# Changing a nanobody against a HEAT repeat protein from Microcoleaceae

The surface this nanobody covered was a mostly helical face of a HEAT repeat domain-containing protein from Microcoleaceae. Exposed tyrosines and a tryptophan lay among small serines, beside a run of aspartates and several basic side chains.

Target sequence: SHSYVRSSAADALGKIGDEKAIPGLLKLLEDSHSYVRSSAADALGKIGDEKAIPGLLKLLEGLDYYVRSSAADALGKIGDVKAIPGLLKLVEDSDSGVRWSAADALGNIAKHHTEKVALHLPELLNLIPSTSGKEVHRAILAIQAACKYYNYEIRQLSLTPESSKTNNSAGQTINIEKVGNLNTGTVNVKGDQVGTQQNIHPKN

Starting nanobody: QVQLVESGGGLVQAGGSLRLSCAASGFIFPIYAMAWYRQAPGKEREWVAAIRIRLGKIKYADSVKGRFTISRDNAKNTVYLQMNSLKPEDTAVYYCYVYGEGNYWGQGTQVTVSA

In silico complex, binder last:
């Protein structure tokens, strides 16, 4: 069918990876057929350009859970912090596959934006008792692994003045410090104070 | 018109293996993806594994990764789930899911893993 041709074209453009394909792929994110939208999302994720982020975020709110999962995967591949709020909402998705994709995407973003994703640990910890607890736990573990890989330290409680500005935190502060690269003295991590819950790291 | 027939379920001891199959028929449009979901009594239906047909991309839930393998036979529109190292917590009704011009579900096949 015509939809099959459009989805096949989207797949091919994604494999080529040329940024010139982005405008056409963005139009396909709004295609009437869900699998054309899914193919376009995947292709844009492979290209990896942040120009795709607004269109992909819109797909997270769609009715088709395979489209939502594809958009989440694509956002994780792009790896931009702009996707964090949308992905956080998606960890509570009704479909477990979508929740898994959102958690995986947050972990991928954390690989390069560790402190910015870690700011959301209190929010994620508050979701553990919910039906999405398994996927939320996966997201927390991915953030924890990224922190360990980049030698960041997460502390459950911080009494620094900046901790009083985290009004929406779970009542705890995450103190993120970068370690392991201090061969030449003190390394200061910008935005160093965040909300935290110590129980995310009881196994240290 | 569209039919999904699962087979291969049954009773097996912990540590054992089962192979599920799902034959899809009656589709007049391309199939985009096939997947397995499962539902244990009193729990929500959860995703297990998926395969994107054209791209061959395969994904697994963390609870089954390394133990389960999804594969398919393009000529027969059939997807398989090889389940190794089975655990009692794998006990559930396993559903075939097909994504195409819509979302299609099979009737399910029971898998029971005894301790």
């Amino acid at each position: 069918s015509h939809s099959y041709v459009r989805s096949s074209a989207a797949d091919a453009l994604g494999k080529i990876g040329d940024e010139k394909a982005i405008p056409g792929l963005l139009k396909l994110l709004e295609d009437s057929h869900s699998y054309v939208r899914s193919s376009a999302a995947d292709a844009l994720g492979k290209i990896g350009d942040e120009k795709a982020i607004p269109g992909l975020l819109k797909l997270l709110e769609g009715l088709d859970y395979y489209v939502r999962s594809s958009a989440a995967d694509a956002l994780g591949k792009i790896g931009d912090v702009k996707a964090i709020p949308g992905l956080l909402k998606l960890v509570e998705d009704s479909d477990s596959g979508v929740r898994w994709s959102a958690a995986d995407a947050l972990g991928n973003i954390a690989k390069h934006h560790t402190e910015k994703v870690a700011l959301h640990l209190p929010e994620l910890l508050n979701l553990i008792p919910s039906t999405s607890g398994k996927e939320v736990h996966r997201a927390i573990l991915a953030i924890q692994a990224a922190c360990k890989y980049y030698n960041y330290e997460i502390r459950q409680l911080s009494l620094t003045p900046e901790s009083s500005k985290t009004n929406n935190s779970a009542g705890q502060t995450i103190n993120i410090e970068k370690v392991g690269n201090l061969n030449t003295g003190t390394v200061n991590v910008k935005g160093d104070q965040v909300g935290t819950q110590q129980n995310i790291h009881p196994k240290n | 018109q569209v039919q999904l027939v699962e087979s291969g379920g049954g009773l097996v001891q912990a540590g054992g293996s089962l192979r599920l199959s799902c034959a899809a028929s009656g589709f007049i449009f391309p199939i985009y993806a096939m997947a397995w979901y499962r539902q244990a009594p009193g729990k929500e239906r959860e995703w297990v594994a998926a395969i994107r047909i054209r791209l061959g991309k395969i994904k697994y839930a963390d609870s089954v990764k390394g133990r389960f393998t999804i594969s398919r036979d393009n000529a027969k529109n059939t997807v398989y789930l090889q389940m190794n190292s089975l655990k009692p917590e794998d006990t559930a009704v396993y559903y075939c899911y097909v994504y195409g011009e819509g979302n299609y579900w099979g009737q399910g096949t029971q898998v029971t893993v005894s301790a």

The structures, and whether binding rose or fell, were all computed, and none of it was checked by experiment. Residues are numbered sequentially along each chain, with no antibody numbering scheme.

In the starting model, the binder's CDR loops lay against target Y4, Y35, Y65 and Y66 and reached target D11, D42 and D73. The framework also took part, with binder W47 resting on target W100. Each mutant was compared with the parent sequence, meaning the best design up to that point.

## R52->G and K59->R

Combining R52->G and K59->R in CDR2 decreased predicted affinity sharply. Binder R52 had formed a salt bridge with target D42, while binder K59 had paired with target D73, leaned on W100 and hydrogen-bonded to S101. The mutant could not be placed reliably on the target, and this pair alone could not show which change was responsible.

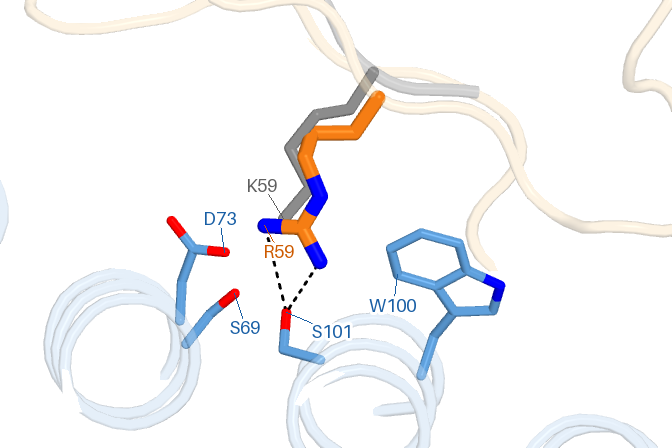
K59->R is shown with the old side chain in gray, the new one in orange, and target S69, D73, W100 and S101 in blue. Each close-up shows one of several predicted models, with close polar atoms joined by dashes; the discussion ignores those that don't recur across predictions.

## A33->N

With A33->N in CDR1, computed binding went down. Asparagine touched target Y66 as alanine had, but neighbouring binder Y32 lost its contact with that ring, and several CDR2 contacts shifted. A larger, polar side chain may have fitted less comfortably against the tyrosine.

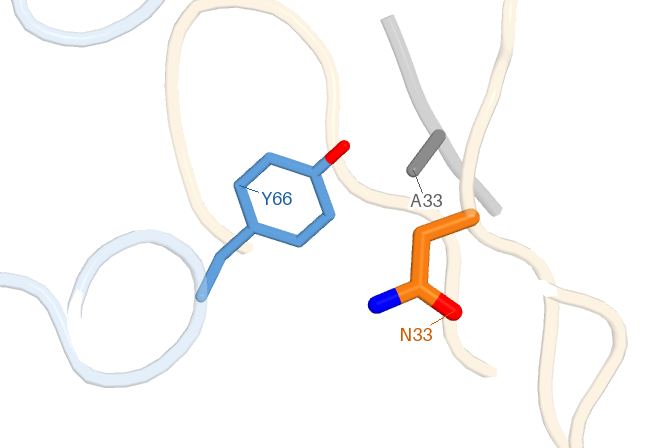
The A33->N change appears beside target Y66.

## R52->F

R52->F in CDR2 caused a large decrease in predicted affinity. No dependable bound structure emerged, but phenylalanine could not have replaced the arginine's salt bridge to target D42. A nonpolar ring was probably a poor partner for that carboxylate.

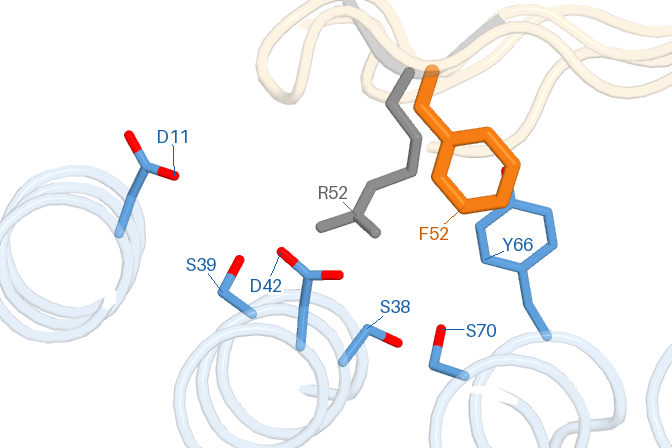
R52->F is drawn with target residues including D11, D42 and Y66.

## R54->Q

Computed binding stayed about the same after R54->Q in CDR2, and the parent sequence was retained. Arginine had formed a salt bridge with target D11 and contacted S7 and S8. Glutamine instead lay against target Y4 and hydrogen-bonded to it. Either the new contacts made up for the old ones, or the old ones had contributed little.

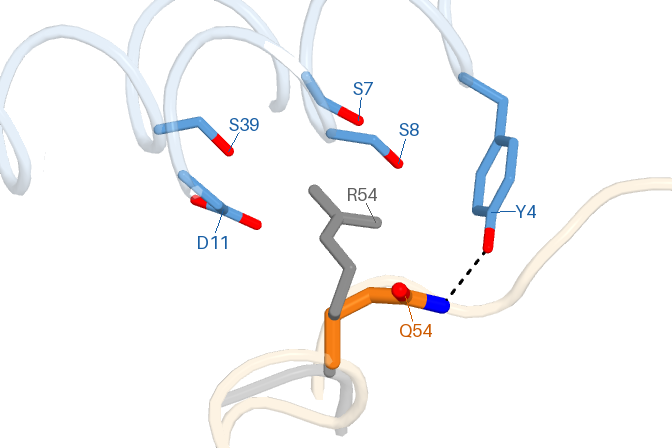
Target Y4, S7, S8 and D11 are shown around R54->Q.

## Y99->E and G100->S

The CDR3 pair Y99->E and G100->S sent computed binding far down. Binder Y99 had nestled among target S34, Y35, D64 and Y66, hydrogen-bonding to the backbone there, whereas binder G100 had only grazed Y35. The mutant's position on the target was uncertain. Losing the ring and bringing an acid near target D64 was a plausible cause, though the changes were not separated.

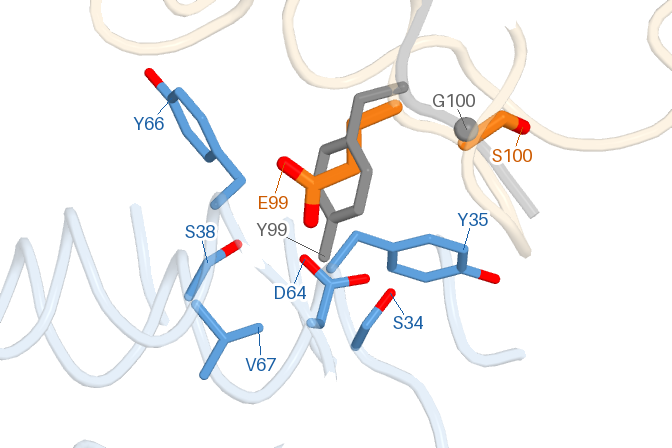
Y99->E and G100->S appear with target S34, Y35, D64 and Y66.

## R54->L

Predicted affinity decreased steeply with R54->L in CDR2, and modelling gave no trustworthy complex. Leucine could not reproduce the arginine's polar contacts with target S7 and D11. Since glutamine had been tolerated, the loss of charge alone seemed an unlikely explanation, and hydrophobicity or branching may have mattered more.

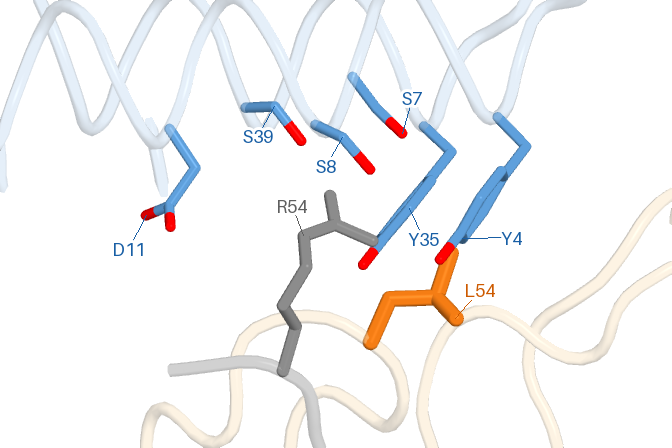
R54->L is shown near target Y4, S7, D11 and Y35.

## R54->Y

R54->Y made computed binding go down by a wide margin, again with no reliable structure to inspect. Tyrosine can form hydrogen bonds, so that ability was apparently not enough. Taken together, the variants suggested that this spot near target S7 and D11 suited a flexible, polar side chain.

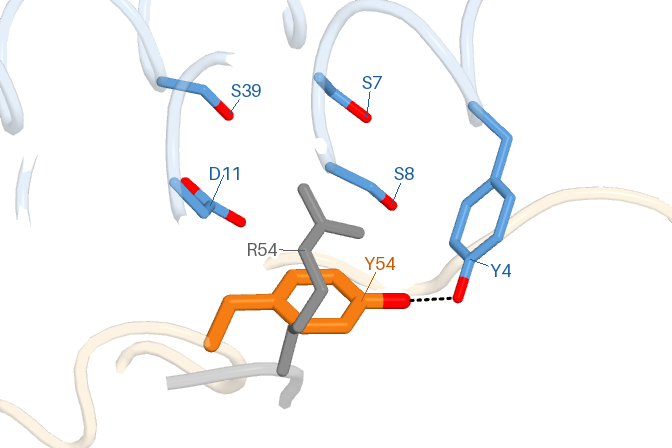
R54->Y is pictured with target Y4, S7, S8 and D11.

## R52->G

On its own, R52->G decreased predicted affinity. Glycine left no side chain to pair with target D42, and the binding arrangement was unresolved. The drop was smaller than when K59->R came with it, which hinted that the change at binder position 59 had carried a cost of its own.

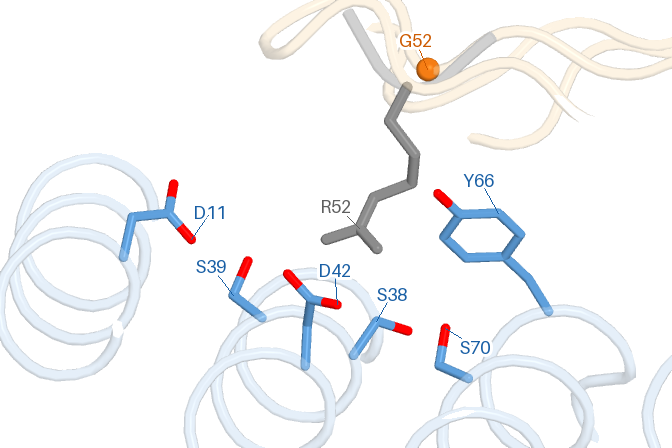
The view of R52->G includes target D11, D42, Y66 and S70.

## R52->W

After R52->W, computed binding went far down, and the model did not settle on a convincing complex. Like phenylalanine and glycine, tryptophan removed the positive charge facing target D42. Both aromatics fared worse than glycine alone, so their bulk may have added a further penalty.

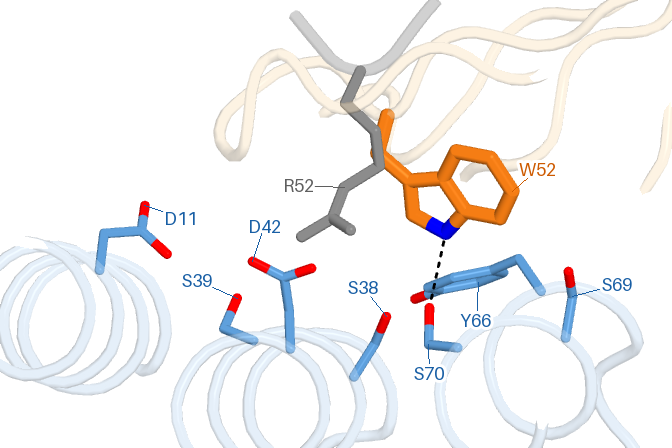
R52->W is displayed among target residues including S38, D42 and Y66.

## F29->L and R52->K

Together, F29->L in CDR1 and R52->K in CDR2 increased predicted affinity, and this mutant became the parent sequence. Lysine kept the salt bridge to target D42 and added close contact with D42 and Y66. Neither phenylalanine nor leucine at binder position 29 touched the target consistently. A slimmer cation may have fitted better at position 52, but the gain could not be assigned to either change alone.

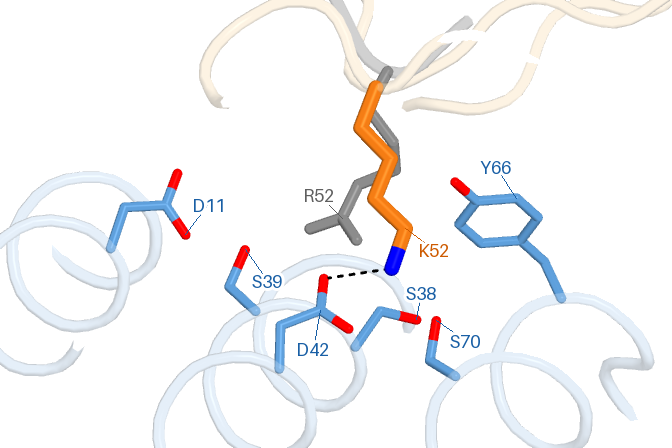
R52->K is shown with target D11, D42, Y66 and S70.

## Y32->R

Computed binding went up with Y32->R in CDR1, and the change was carried forward. Tyrosine had rested against target Y35, S38, S39 and Y66 and hydrogen-bonded to D42. Arginine stayed against Y35 and S39, hydrogen-bonded to S39, and formed salt bridges with both D11 and D42. Its broad, charged tip probably suited the space between these acids.

Nearby, binder K52 switched from target D42 to D73, while binder L29 and the backbone of P30 engaged target Y35.

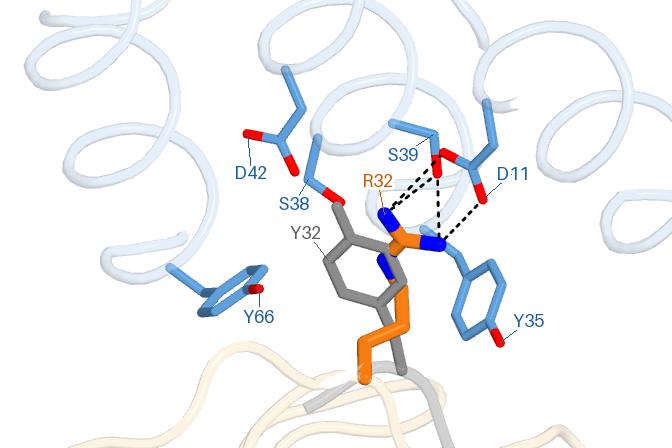
Y32->R appears with target D11, Y35, S39 and D42.

## P30->D

P30->D in CDR1 led to a decrease in predicted affinity. Aspartate still touched target Y4, but the backbone hydrogen bond to target Y35 disappeared, and binder L29 and R32 both came away from that ring. Proline's rigidity may have held the loop in a shape that supported those contacts.

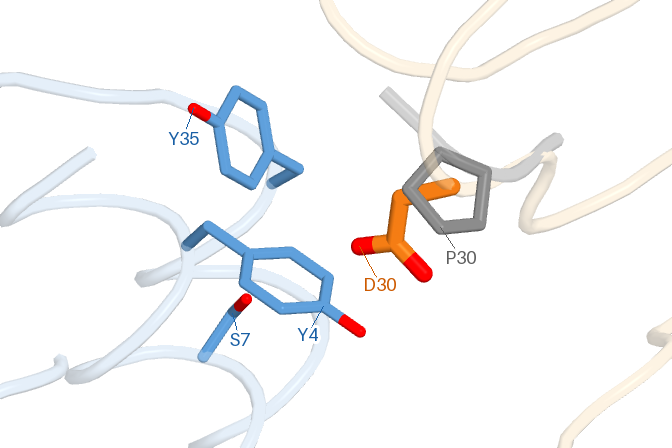
Target Y4, S7 and Y35 are drawn around P30->D.

## Y99->L

When Y99->L was made in CDR3, computed binding went down. Leucine preserved the contact with target Y66 but had no hydroxyl to bond with target S34 or the backbone of Y35. Binder K52 also moved from target D73 back to D42. Hydrophobic contact alone appeared insufficient at position 99.

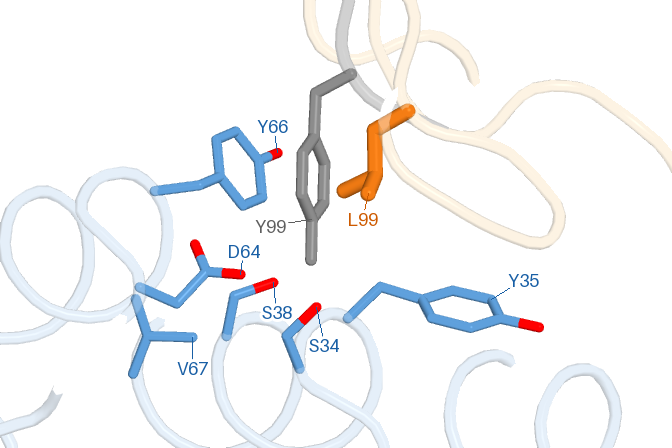
Y99->L is seen beside target S34, Y35, D64 and Y66.

## L55->R and E101->H

Pairing L55->R in CDR2 with E101->H in CDR3 decreased predicted affinity greatly. Binder L55 had rested on target D42, whereas the arginine ended up near the positive charges of target K46 and K77. Binder E101 had only brushed the surface, and histidine made fuller contact with target S3, Y4, H33 and Y35. Repulsion at position 55 seemed the likelier cause, although neither change was tested separately.

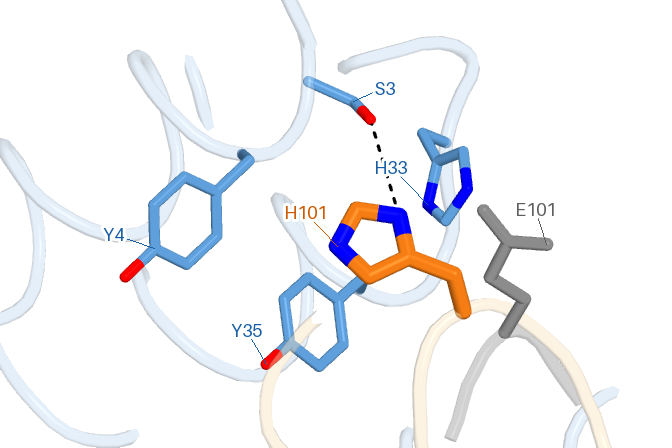
E101->H is shown with target S3, Y4, H33 and Y35.

## L29->S

The CDR1 change L29->S brought computed binding down. Leucine had lain against target Y35, which serine scarcely reached. Binder P30 also lost its backbone hydrogen bond to that tyrosine, and binder R32 lost its salt bridge to target D42. The hydrophobic side chain may therefore have helped to position the whole loop.

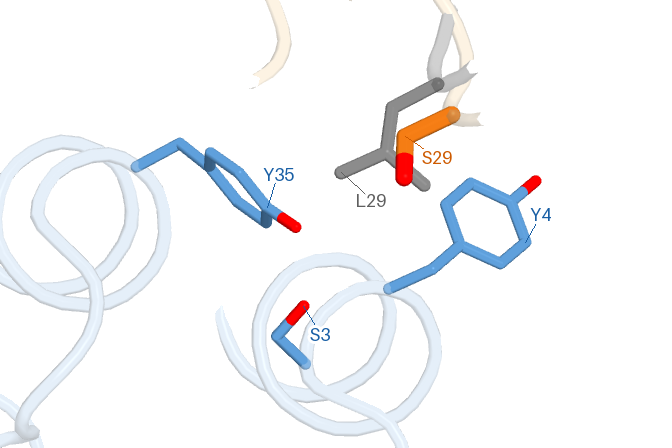
L29->S is pictured near target S3, Y4 and Y35.

## R32->H and Y99->E

A large decrease in predicted affinity followed R32->H in CDR1 with Y99->E in CDR3. Histidine contacted target Y35, S38 and Y66 but gave up the arginine's salt bridges to D11 and D42. Glutamate kept contact with target S34 and Y66 while bringing its negative charge close to D64. Both changes plausibly worsened the charge match, in unknown proportions.

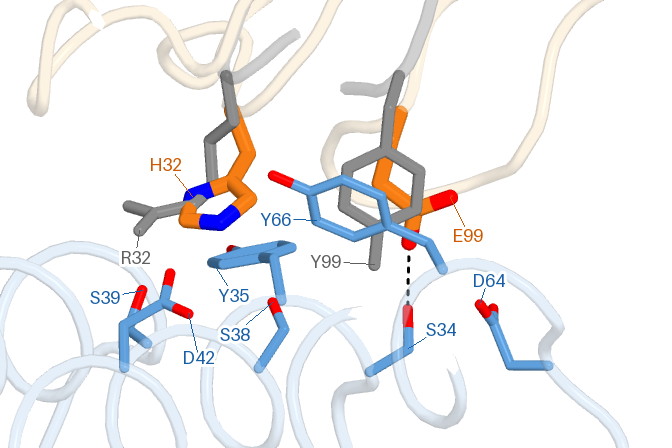
R32->H and Y99->E appear with target Y35, D42, D64 and Y66.

## P30->W

Computed binding went down sharply with P30->W in CDR1. Tryptophan still met target Y4, but the backbone hydrogen bond to target Y35 was lost, as were the contacts of binder L29 and R32 with that ring. Binder R32 also stopped hydrogen-bonding to target S39. Such similar losses with aspartate and tryptophan pointed to a need for proline's backbone shape.

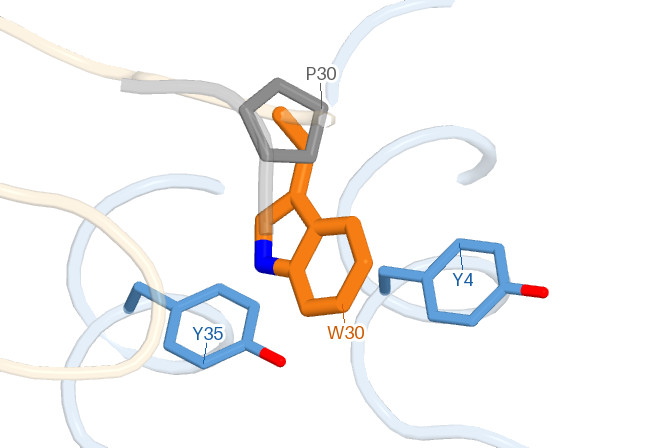
P30->W is drawn beside target Y4 and Y35.

## K57->E

With K57->E in CDR2, predicted affinity increased, and the change joined the parent sequence. The binder's lysine had sat close to target K77, placing like charges together. Glutamate formed a salt bridge with that same residue, probably turning repulsion into attraction. Binder Y99 also regained close contact with target Y35.

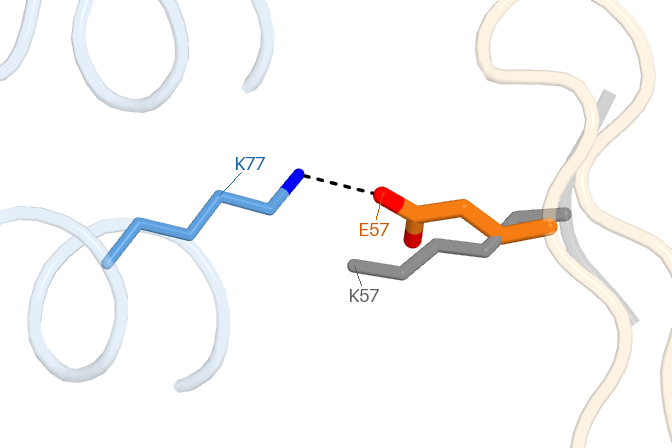
K57->E is shown with target K77.

## The final design and what the predictions favored

The best design overall carried F29->L, Y32->R, R52->K and K57->E, and its predicted affinity was far higher than that of the starting nanobody.

Final sequence: QVQLVESGGGLVQAGGSLRLSCAASGFILPIRAMAWYRQAPGKEREWVAAIKIRLGEIKYADSVKGRFTISRDNAKNTVYLQMNSLKPEDTAVYYCYVYGEGNYWGQGTQVTVSA

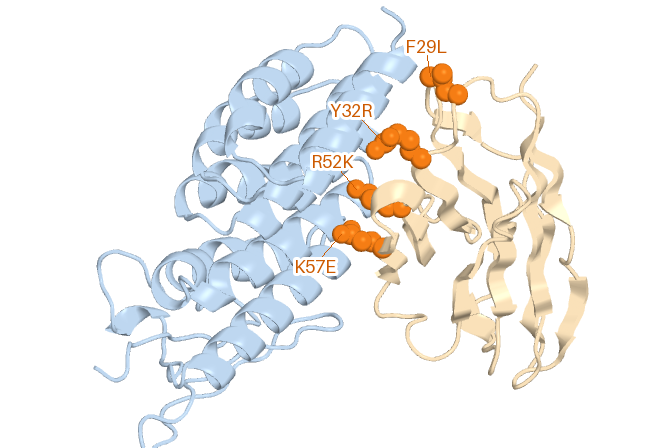
The whole final complex is shown with the target in pale blue, the binder in pale orange, and side chains that differ from the start as orange spheres.

The predictions favored matching charge locally. The target's aspartates were met by cations, with binder R32 at D11 and D42, binder K52 at D73, and binder K59 at D73 and D104. Nearby target K77 called for the opposite charge, supplied by binder E57.

The target's tyrosines were best served by close packing combined with hydrogen bonds. Binder L29 and P30 offered a hydrophobic side chain and a rigid backbone to target Y4 and Y35. Small binder A33 sat against target Y66, and binder Y99 provided both a ring and a hydroxyl around target S34, Y35 and Y66.

Other modelled contacts were never varied, so their importance remained untested. Binder W47 lay on target W100, binder Y97, N103 and W105 gathered around target Y65, and binder E44, E46 and D62 paired with target R99, K134 and R138, respectively.

On the binder, the predictions argued against glycine or aromatics at 52, leucine or tyrosine at 54, serine at 29, asparagine at 33, and replacing P30 or Y99. Less directly, the paired changes warned against placing a cation near target K46 and K77 or an acid beside target D64.